The target is toxin YoeB from Cytophagales: MAKKVRWTTIAINDRVAIYKYWLLRNQSDHFPEKLEQLFEKSAFLISIFPKIGAQTNYRNVYSKVVREYKIFYRITEDEIQILRVWDSRRNPDSLAL

The starting antibody Fv, numbered sequentially along each chain, is: VH: QVQLVQSGAEVKKPGASVKVSCKASGYTPKKDKVHWVRQAPGQGLEWMGRIITQNGRTKYAPRLQDRVTMTRDTSTSTVYMELSSLRSEDTAVYYCARFIKTFRGATDYWGQGTTVTVSS VL: DVVMTQSPLSLPVTLGQPASISCKSSQSLVDSDGDNYLNWFQQRPGQSPRRLIYEASNRVSGVPDRFSGSGSGTDFTLKISRVEAEDVGVYYCMQSLESPWTFGQGTRLEIK

This is the structural model for those sequences.
Amino acid sequence: MAKKVRWTTIAINDRVAIYKYWLLRNQSDHFPEKLEQLFEKSAFLISIFPKIGAQTNYRNVYSKVVREYKIFYRITEDEIQILRVWDSRRNPDSLAL
Amino acid sequence: QVQLVQSGAEVKKPGASVKVSCKASGYTPKKDKVHWVRQAPGQGLEWMGRIITQNGRTKYAPRLQDRVTMTRDTSTSTVYMELSSLRSEDTAVYYCARFIKTFRGATDYWGQGTTVTVSS
Amino acid sequence: DVVMTQSPLSLPVTLGQPASISCKSSQSLVDSDGDNYLNWFQQRPGQSPRRLIYEASNRVSGVPDRFSGSGSGTDFTLKISRVEAEDVGVYYCMQSLESPWTFGQGTRLEIK
């Protein structure tokens, strides 16, 4: 019953940037490795429960909170598309979906 | 179904170098780390360092950093640990290991060990 | 380097009885999220080591539930609720918070 999940190139780049930020800030990979686990867990949960996130103003686009971040994703007939991993502390006006 | 297969036993003289290989089969994650741990006869375990197979970045135990080099060959899924200026105290079994954690739990893989004997 | 100190170093146990091994670190192993970077390993005679416990209390896949870990900060304990013949070997704690990773001296578990 799980839908296929696809991470967009932009969402993958979001994850890489988040990882590098915490690695540099903490001088340790402990926390960025934890975040990676949480992002993968969230993608799995979304694959089982596509509407688990909050609906956004964009058609078929939802957001799910993961620590300080939001995962934005779109539900299609064939798959779940992970669009962005966004720092929820940033100004939401700068978010492009 | 991941296996780590190490190269065979080595006998070396003091001052020589040894290069031990560790070949992975099966799935390897993008940011896979391979650790090296050694154990002298009748002694405990000593962490030597690790290499990130994707980009070759290493971290070495300070006690060994002047003599140890870890490299990888991505085309063969093989990592190497080379220890130079060998001493009798380097006589040990050398293990490679992977410690894999996912949101579902942890799974570890160990090589079979490679005995290195340094004798005059 | 973080120093890991185990006790006892030798542990004779009767089959079916519990066993307990202590590990103390020279500095706290807790990160800013409250996770303890303490691992327990088992090495059976003639075999490669295997990890039993990660993050102080979580069992690695395939490890029997008679093994449990507890503790936080600098004081940690591995318990075996009922010792079996296959549990003979040497047990090591290891910290993975700071480089270099460091092991305790080992505790030799034997059936008496």

All structures and binding changes described here are computed, and none is confirmed by measurement.

The first mutant carries heavy Arg57His, in CDR-H2, where the arginine makes no consistent target contact. Predicted binding after the edit is better than that of the start, and this mutant becomes the incumbent, the design on which further edits are made. The histidine rests against target Leu23, which may suit a compact ring better than a long, charged chain. Elsewhere, heavy Lys30 now meets target Ile12, and heavy Lys31 pairs with target Glu33 and touches Glu36.

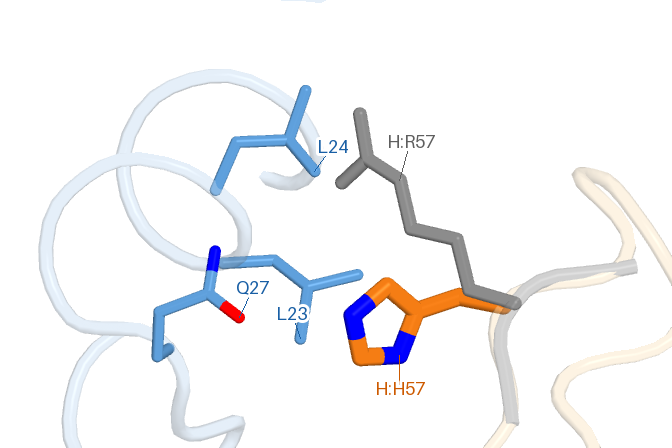
Heavy Arg57His is shown with the old side chain gray, the new one orange, and target Leu23, Leu24 and Gln27 blue. The close-ups each come from a single predicted structure, whose polar contacts are dashed; the description keeps to bonds found in a majority of the models.

Heavy Lys30Leu replaces the CDR-H1 lysine lying against target Ile12. The mutant is expected to match the affinity of the incumbent, which stays. Leucine touches target Ile12 and Arg15, but heavy Ile52 loses target Leu23, so the changes may cancel.

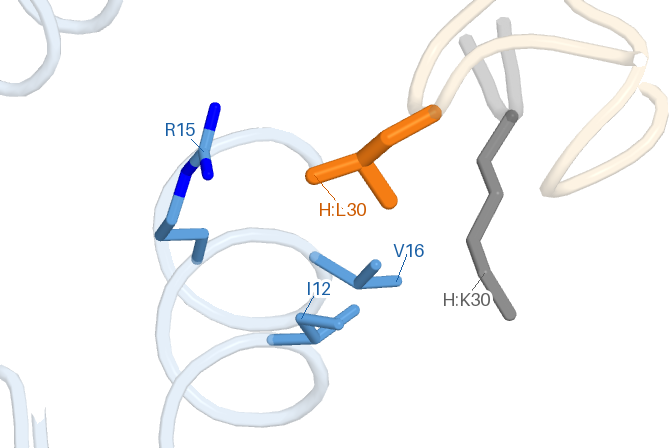
Heavy Lys30Leu is shown with target Ile12, Arg15 and Val16.

Heavy Thr102Leu and light Asp35Tyr replace a CDR-H3 threonine that grazes target Gln37 and a CDR-L1 aspartate salt-bridged to target Lys34. Against the incumbent, the pair sharply lowers predicted affinity and is dropped. No reliable pose emerges. Losing the charge pair is a plausible cause, but the edits cannot be separated.

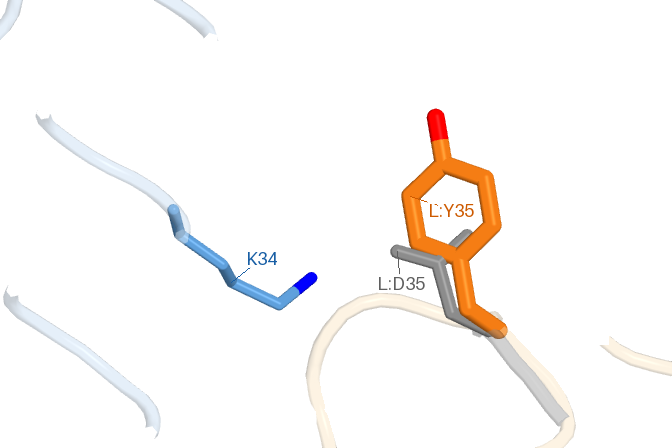
Light Asp35Tyr is shown with target Lys34.

Heavy Ile52Phe and heavy Arg104Lys alter residues that rest on target Leu23 and Phe44, respectively. Modelled binding is far worse than the incumbent's. Both contacts survive, and the new phenylalanine also reaches target Tyr19. However, heavy Lys31 loses its salt bridge to target Glu33, and heavy Lys59 and Phe103 lose hydrogen bonds to target Gln27 and Gln37. Either edit might shift the loops enough to break these polar links.

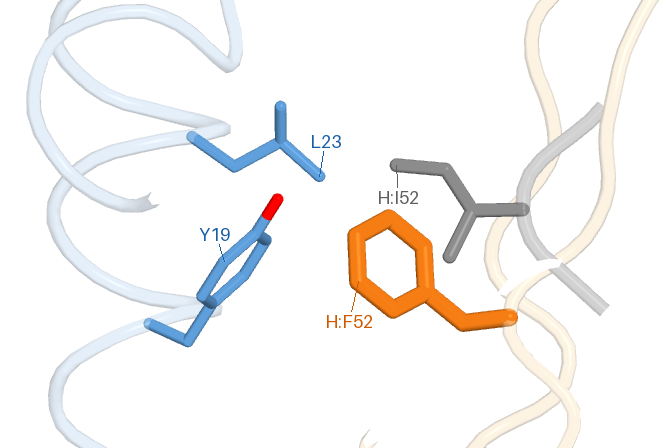
Heavy Ile52Phe is shown with target Tyr19 and Leu23.

Heavy Arg50His and heavy Lys59His both fall in CDR-H2, where the arginine forms a salt bridge with target Asp29 and the lysine hydrogen-bonds to the backbone of target Gln27. This mutant is predicted to lose much of its affinity. Its placement is uncertain, but histidine, shorter and mostly neutral, probably substitutes poorly in these interactions.

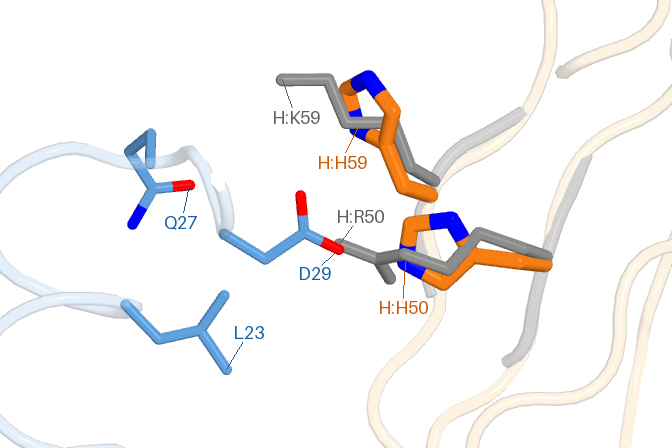
Heavy Arg50His and Lys59His are shown with target Leu23, Gln27 and Asp29.

Light Asp33Asn changes a CDR-L1 residue that lies against target Lys34 and pairs with its charge. Relative to the incumbent, the edit lowers computed affinity. Asparagine only brushes the lysine, and although light Tyr37 gains a hydrogen bond to it, heavy Lys101 and Phe103 lose their backbone hydrogen bonds to target Gln37. Since the side chain hardly changes size, the missing charge is the likely cause.

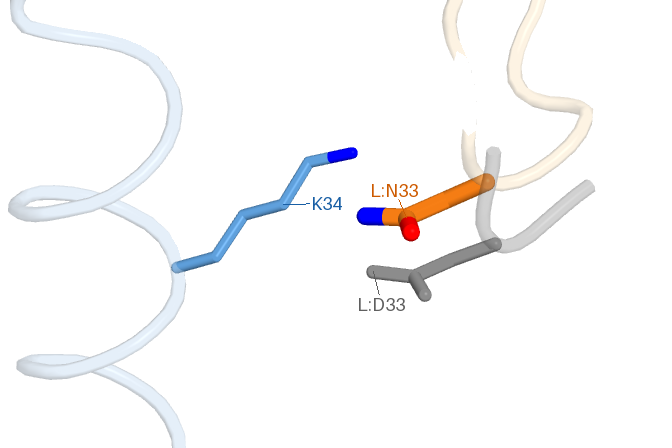
Light Asp33Asn is shown with target Lys34.

Heavy Lys30Tyr and light Asp31Asn replace the lysine on target Ile12 and another aspartate paired with target Lys34. Predicted binding is on par with that of the incumbent, which is retained. Tyrosine hydrogen-bonds to target Arg15 and Glu36 and lies against Arg15 and Val16. Asparagine gives up the salt bridge and merely skims target His30, and the heavy-chain backbone bonds to target Gln37 are lost. Gains and losses may balance.

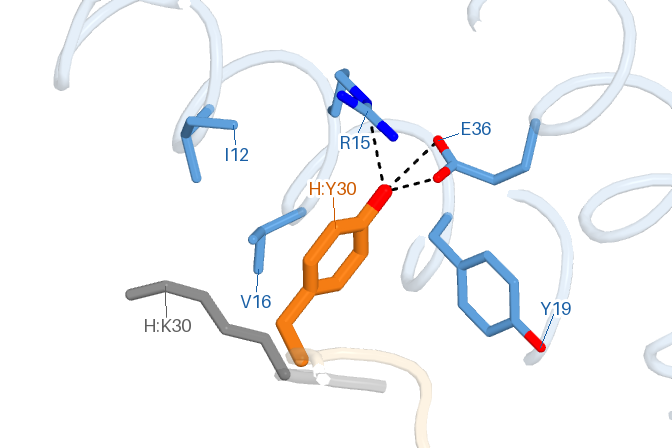
Heavy Lys30Tyr is shown with target Ile12, Arg15, Val16, Tyr19 and Glu36.

Heavy Arg50His now appears alone, replacing the partner of target Asp29. The mutant is expected to suffer a large loss of affinity, and it yields no dependable structure. This edit thus does harm even with heavy Lys59 intact, probably by removing the salt bridge.

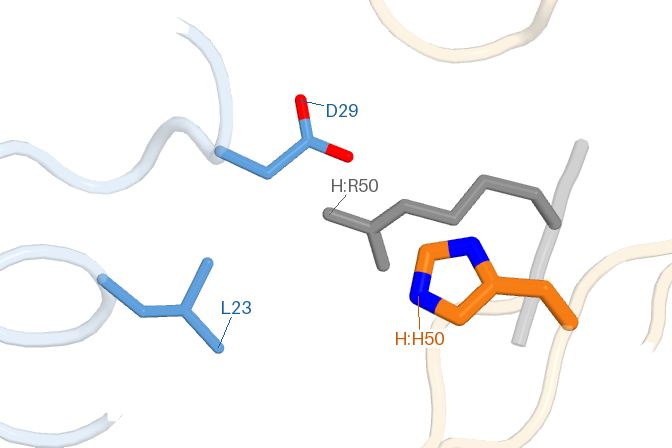
Heavy Arg50His is shown with target Leu23 and Asp29.

Heavy Arg50Leu exchanges the same salt-bridging arginine for a nonpolar residue. With the incumbent as the baseline, it greatly lowers predicted affinity. The pose is unresolved, but leucine has no charge to offer target Asp29, which fits the same explanation.

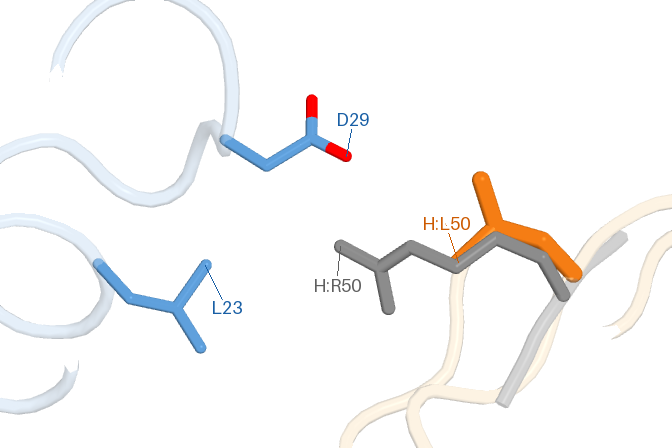
Heavy Arg50Leu is shown with target Leu23 and Asp29.

Heavy Gln54Trp and heavy Arg104Phe put aromatic rings at positions touching target Val16 and Phe44, respectively. Computed binding is far worse than the incumbent's. With no trustworthy pose, contacts cannot show which ring is responsible.

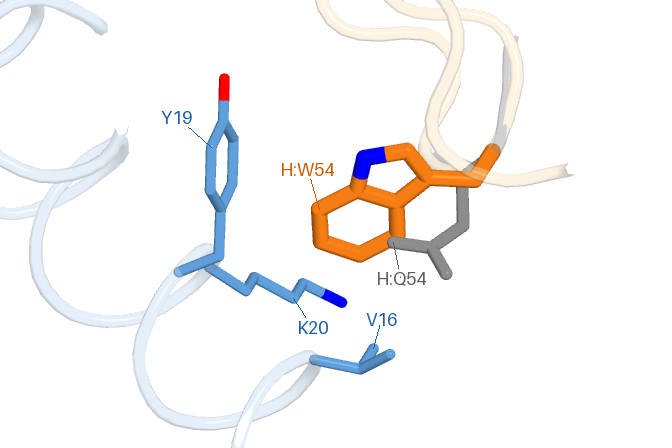
Heavy Gln54Trp is shown with target Val16, Tyr19 and Lys20.

Heavy Arg104Ala shortens the CDR-H3 side chain on target Phe44 to a methyl group. This mutant is predicted to lose affinity steeply, and it cannot be placed with confidence. Arginine can lay its long chain and flat, charged tip against an aromatic ring, and alanine presumably supplies neither the reach nor the attraction.

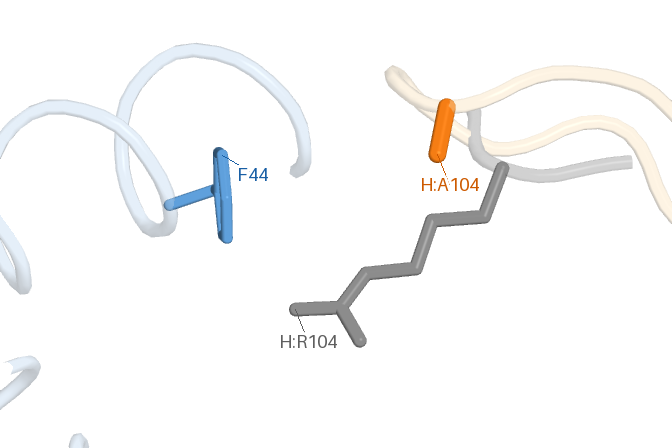
Heavy Arg104Ala is shown with target Phe44.

Heavy Arg50Tyr and light Asp31Thr replace salt-bridge partners of target Asp29 and Lys34, respectively. Together they take modelled affinity far below the incumbent's, leaving no reliable pose. The other heavy Arg50 mutants suggest that losing the arginine would suffice, though the light-chain edit may contribute.

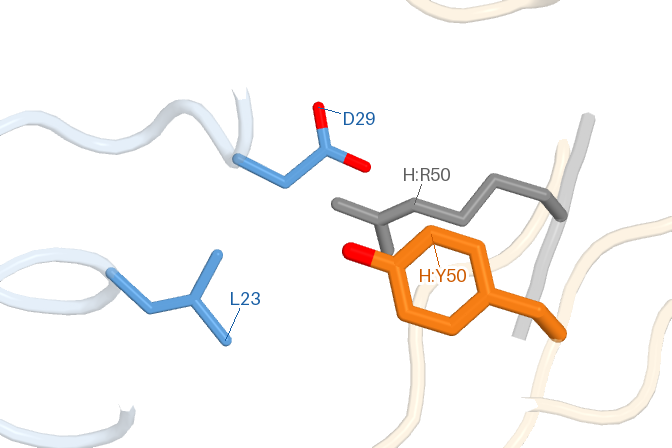
Heavy Arg50Tyr is shown with target Leu23 and Asp29.

Heavy Lys30Leu returns alongside heavy Asn55Leu; the lysine touches target Ile12, and the CDR-H2 asparagine grazes target Leu23. Predicted binding is better than the incumbent's, and both edits are carried forward. Heavy Leu30 lies against target Arg15 and Val16, while heavy Leu55 meets target Tyr19, to which heavy Lys33 now hydrogen-bonds. Heavy Ile52 and Gln54 lose their packing, and heavy Lys31 leaves target Glu33 to sit near the like charge of target Arg15. Because Lys30Leu alone is neutral, the gain probably comes from nonpolar contact by heavy Leu55, alone or in concert with Leu30.

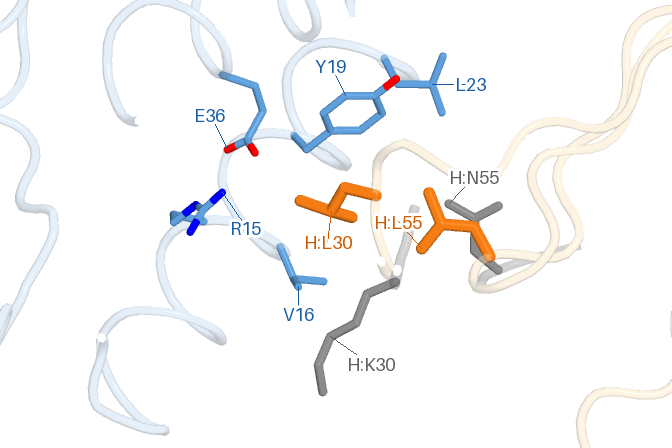
Heavy Lys30Leu and Asn55Leu are shown with target Arg15, Val16, Tyr19, Leu23 and Glu36.

Heavy Arg50Ile and light Ser96Met change the partner of target Asp29 and a CDR-L3 serine that brushes target His30. The mutant is expected to lose affinity against the new incumbent. Isoleucine finds no lasting contact, and methionine engages no more than serine did. Heavy Lys31 moves away from target Arg15, but the lost salt bridge apparently outweighs that relief.

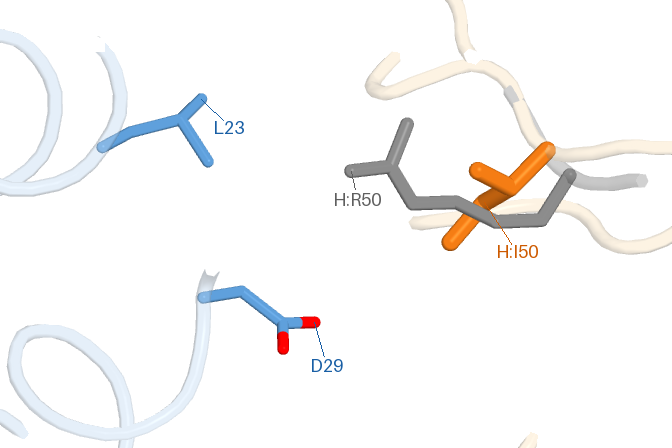
Heavy Arg50Ile is shown with target Leu23 and Asp29.

Heavy Lys31Met and heavy Gln54Arg replace the lysine near target Arg15 and a glutamine now scarcely touching target Val16. Relative to the incumbent, the pair greatly raises predicted affinity, and both edits are kept. Methionine settles against target Val16 and Tyr19, and arginine also rests on Val16. Heavy Lys33 loses its bond to target Tyr19, and light Asp33 and Leu97 lose some packing. Removing a repulsion while covering a nonpolar patch could explain the gain, though neither edit is tested alone.

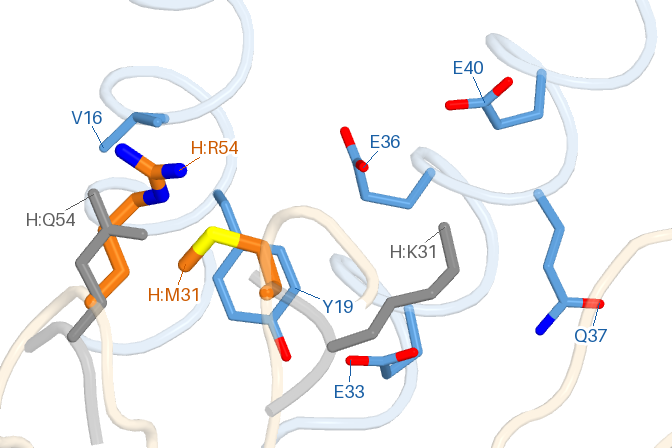
Heavy Lys31Met and Gln54Arg are shown with target Val16, Tyr19, Glu33, Glu36, Gln37 and Glu40.

Heavy His57Asp replaces the ring resting on target Leu23. Modelled binding is level with the incumbent's, so histidine stays. Aspartate keeps the contact, and heavy Leu55 picks up one with target Tyr19. A ring therefore seems unnecessary here, and histidine's advantage over arginine may lie in its smaller size or lack of a full positive charge.

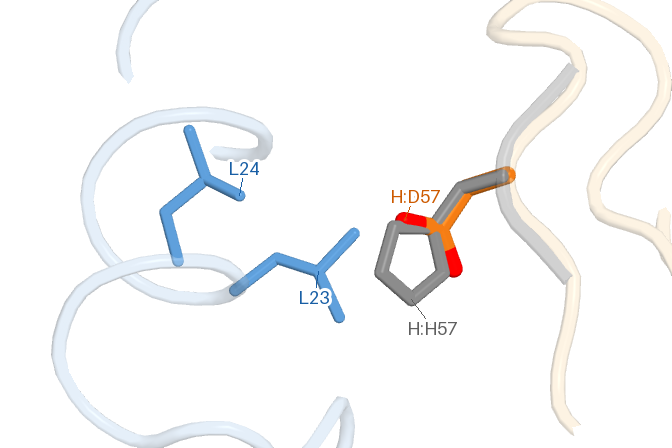
Heavy His57Asp is shown with target Leu23 and Leu24.

Heavy Leu30Glu puts an acid in place of the leucine on target Arg15 and Val16. The mutant is predicted to lose affinity and is set aside. Glutamate touches target Ile12 instead, forming no salt bridge with Arg15. Since lysine and leucine performed alike here earlier, the negative charge may be the problem, perhaps because target Glu36 is nearby.

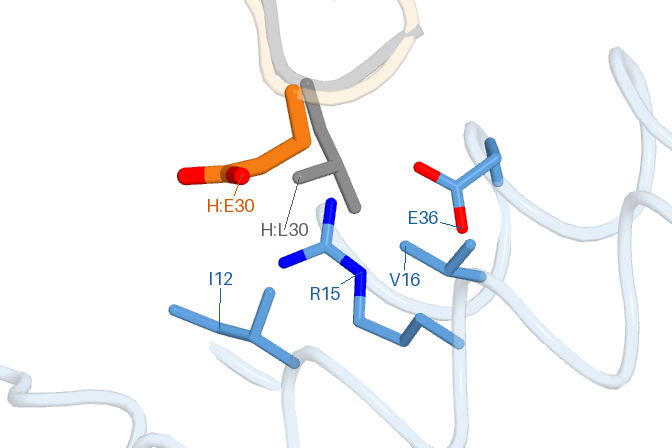
Heavy Leu30Glu is shown with target Ile12, Arg15, Val16 and Glu36.

The best design, predicted to bind far better than the start and modelled with a confident interface, carries heavy Lys30Leu, Lys31Met, Gln54Arg, Asn55Leu and Arg57His: VH: QVQLVQSGAEVKKPGASVKVSCKASGYTPLMDKVHWVRQAPGQGLEWMGRIITRLGHTKYAPRLQDRVTMTRDTSTSTVYMELSSLRSEDTAVYYCARFIKTFRGATDYWGQGTTVTVSS VL: DVVMTQSPLSLPVTLGQPASISCKSSQSLVDSDGDNYLNWFQQRPGQSPRRLIYEASNRVSGVPDRFSGSGSGTDFTLKISRVEAEDVGVYYCMQSLESPWTFGQGTRLEIK

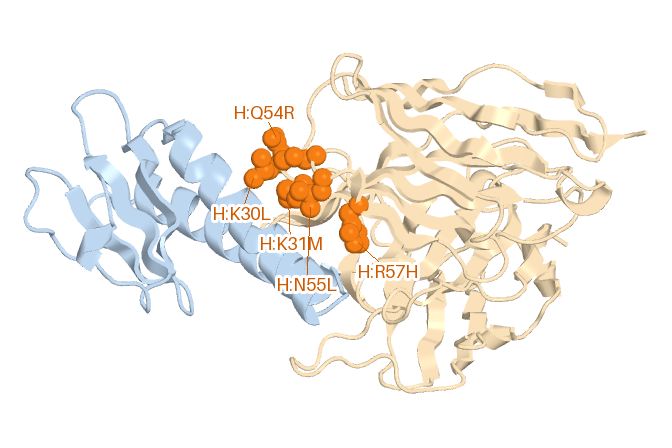
The whole final complex is shown with the target pale blue, the binder pale orange, and side chains that differ from the start as orange spheres.

The predictions favor a binder that covers the helical surface from target Arg15 to Leu23. This takes nonpolar side chains at heavy 30, 31 and 55, a long one such as arginine at heavy 54, and a compact one at heavy 57. They also favor matched charges: heavy Arg50 on target Asp29, heavy Lys33 on target Asp29 and Glu33, and light Asp31, Asp33 and Asp35 around target Lys34. Heavy Phe103 and Arg104 supply large side chains against target Phe44, heavy Lys59 bonds to the backbone of target Gln27, and light Tyr37 and Leu97 hold target His30.

The predictions argue against replacing heavy Arg50, truncating heavy Arg104, neutralizing light Asp33 or placing an acid at heavy 30. Less certainly, they disfavor a positive charge at heavy 31 beside target Arg15.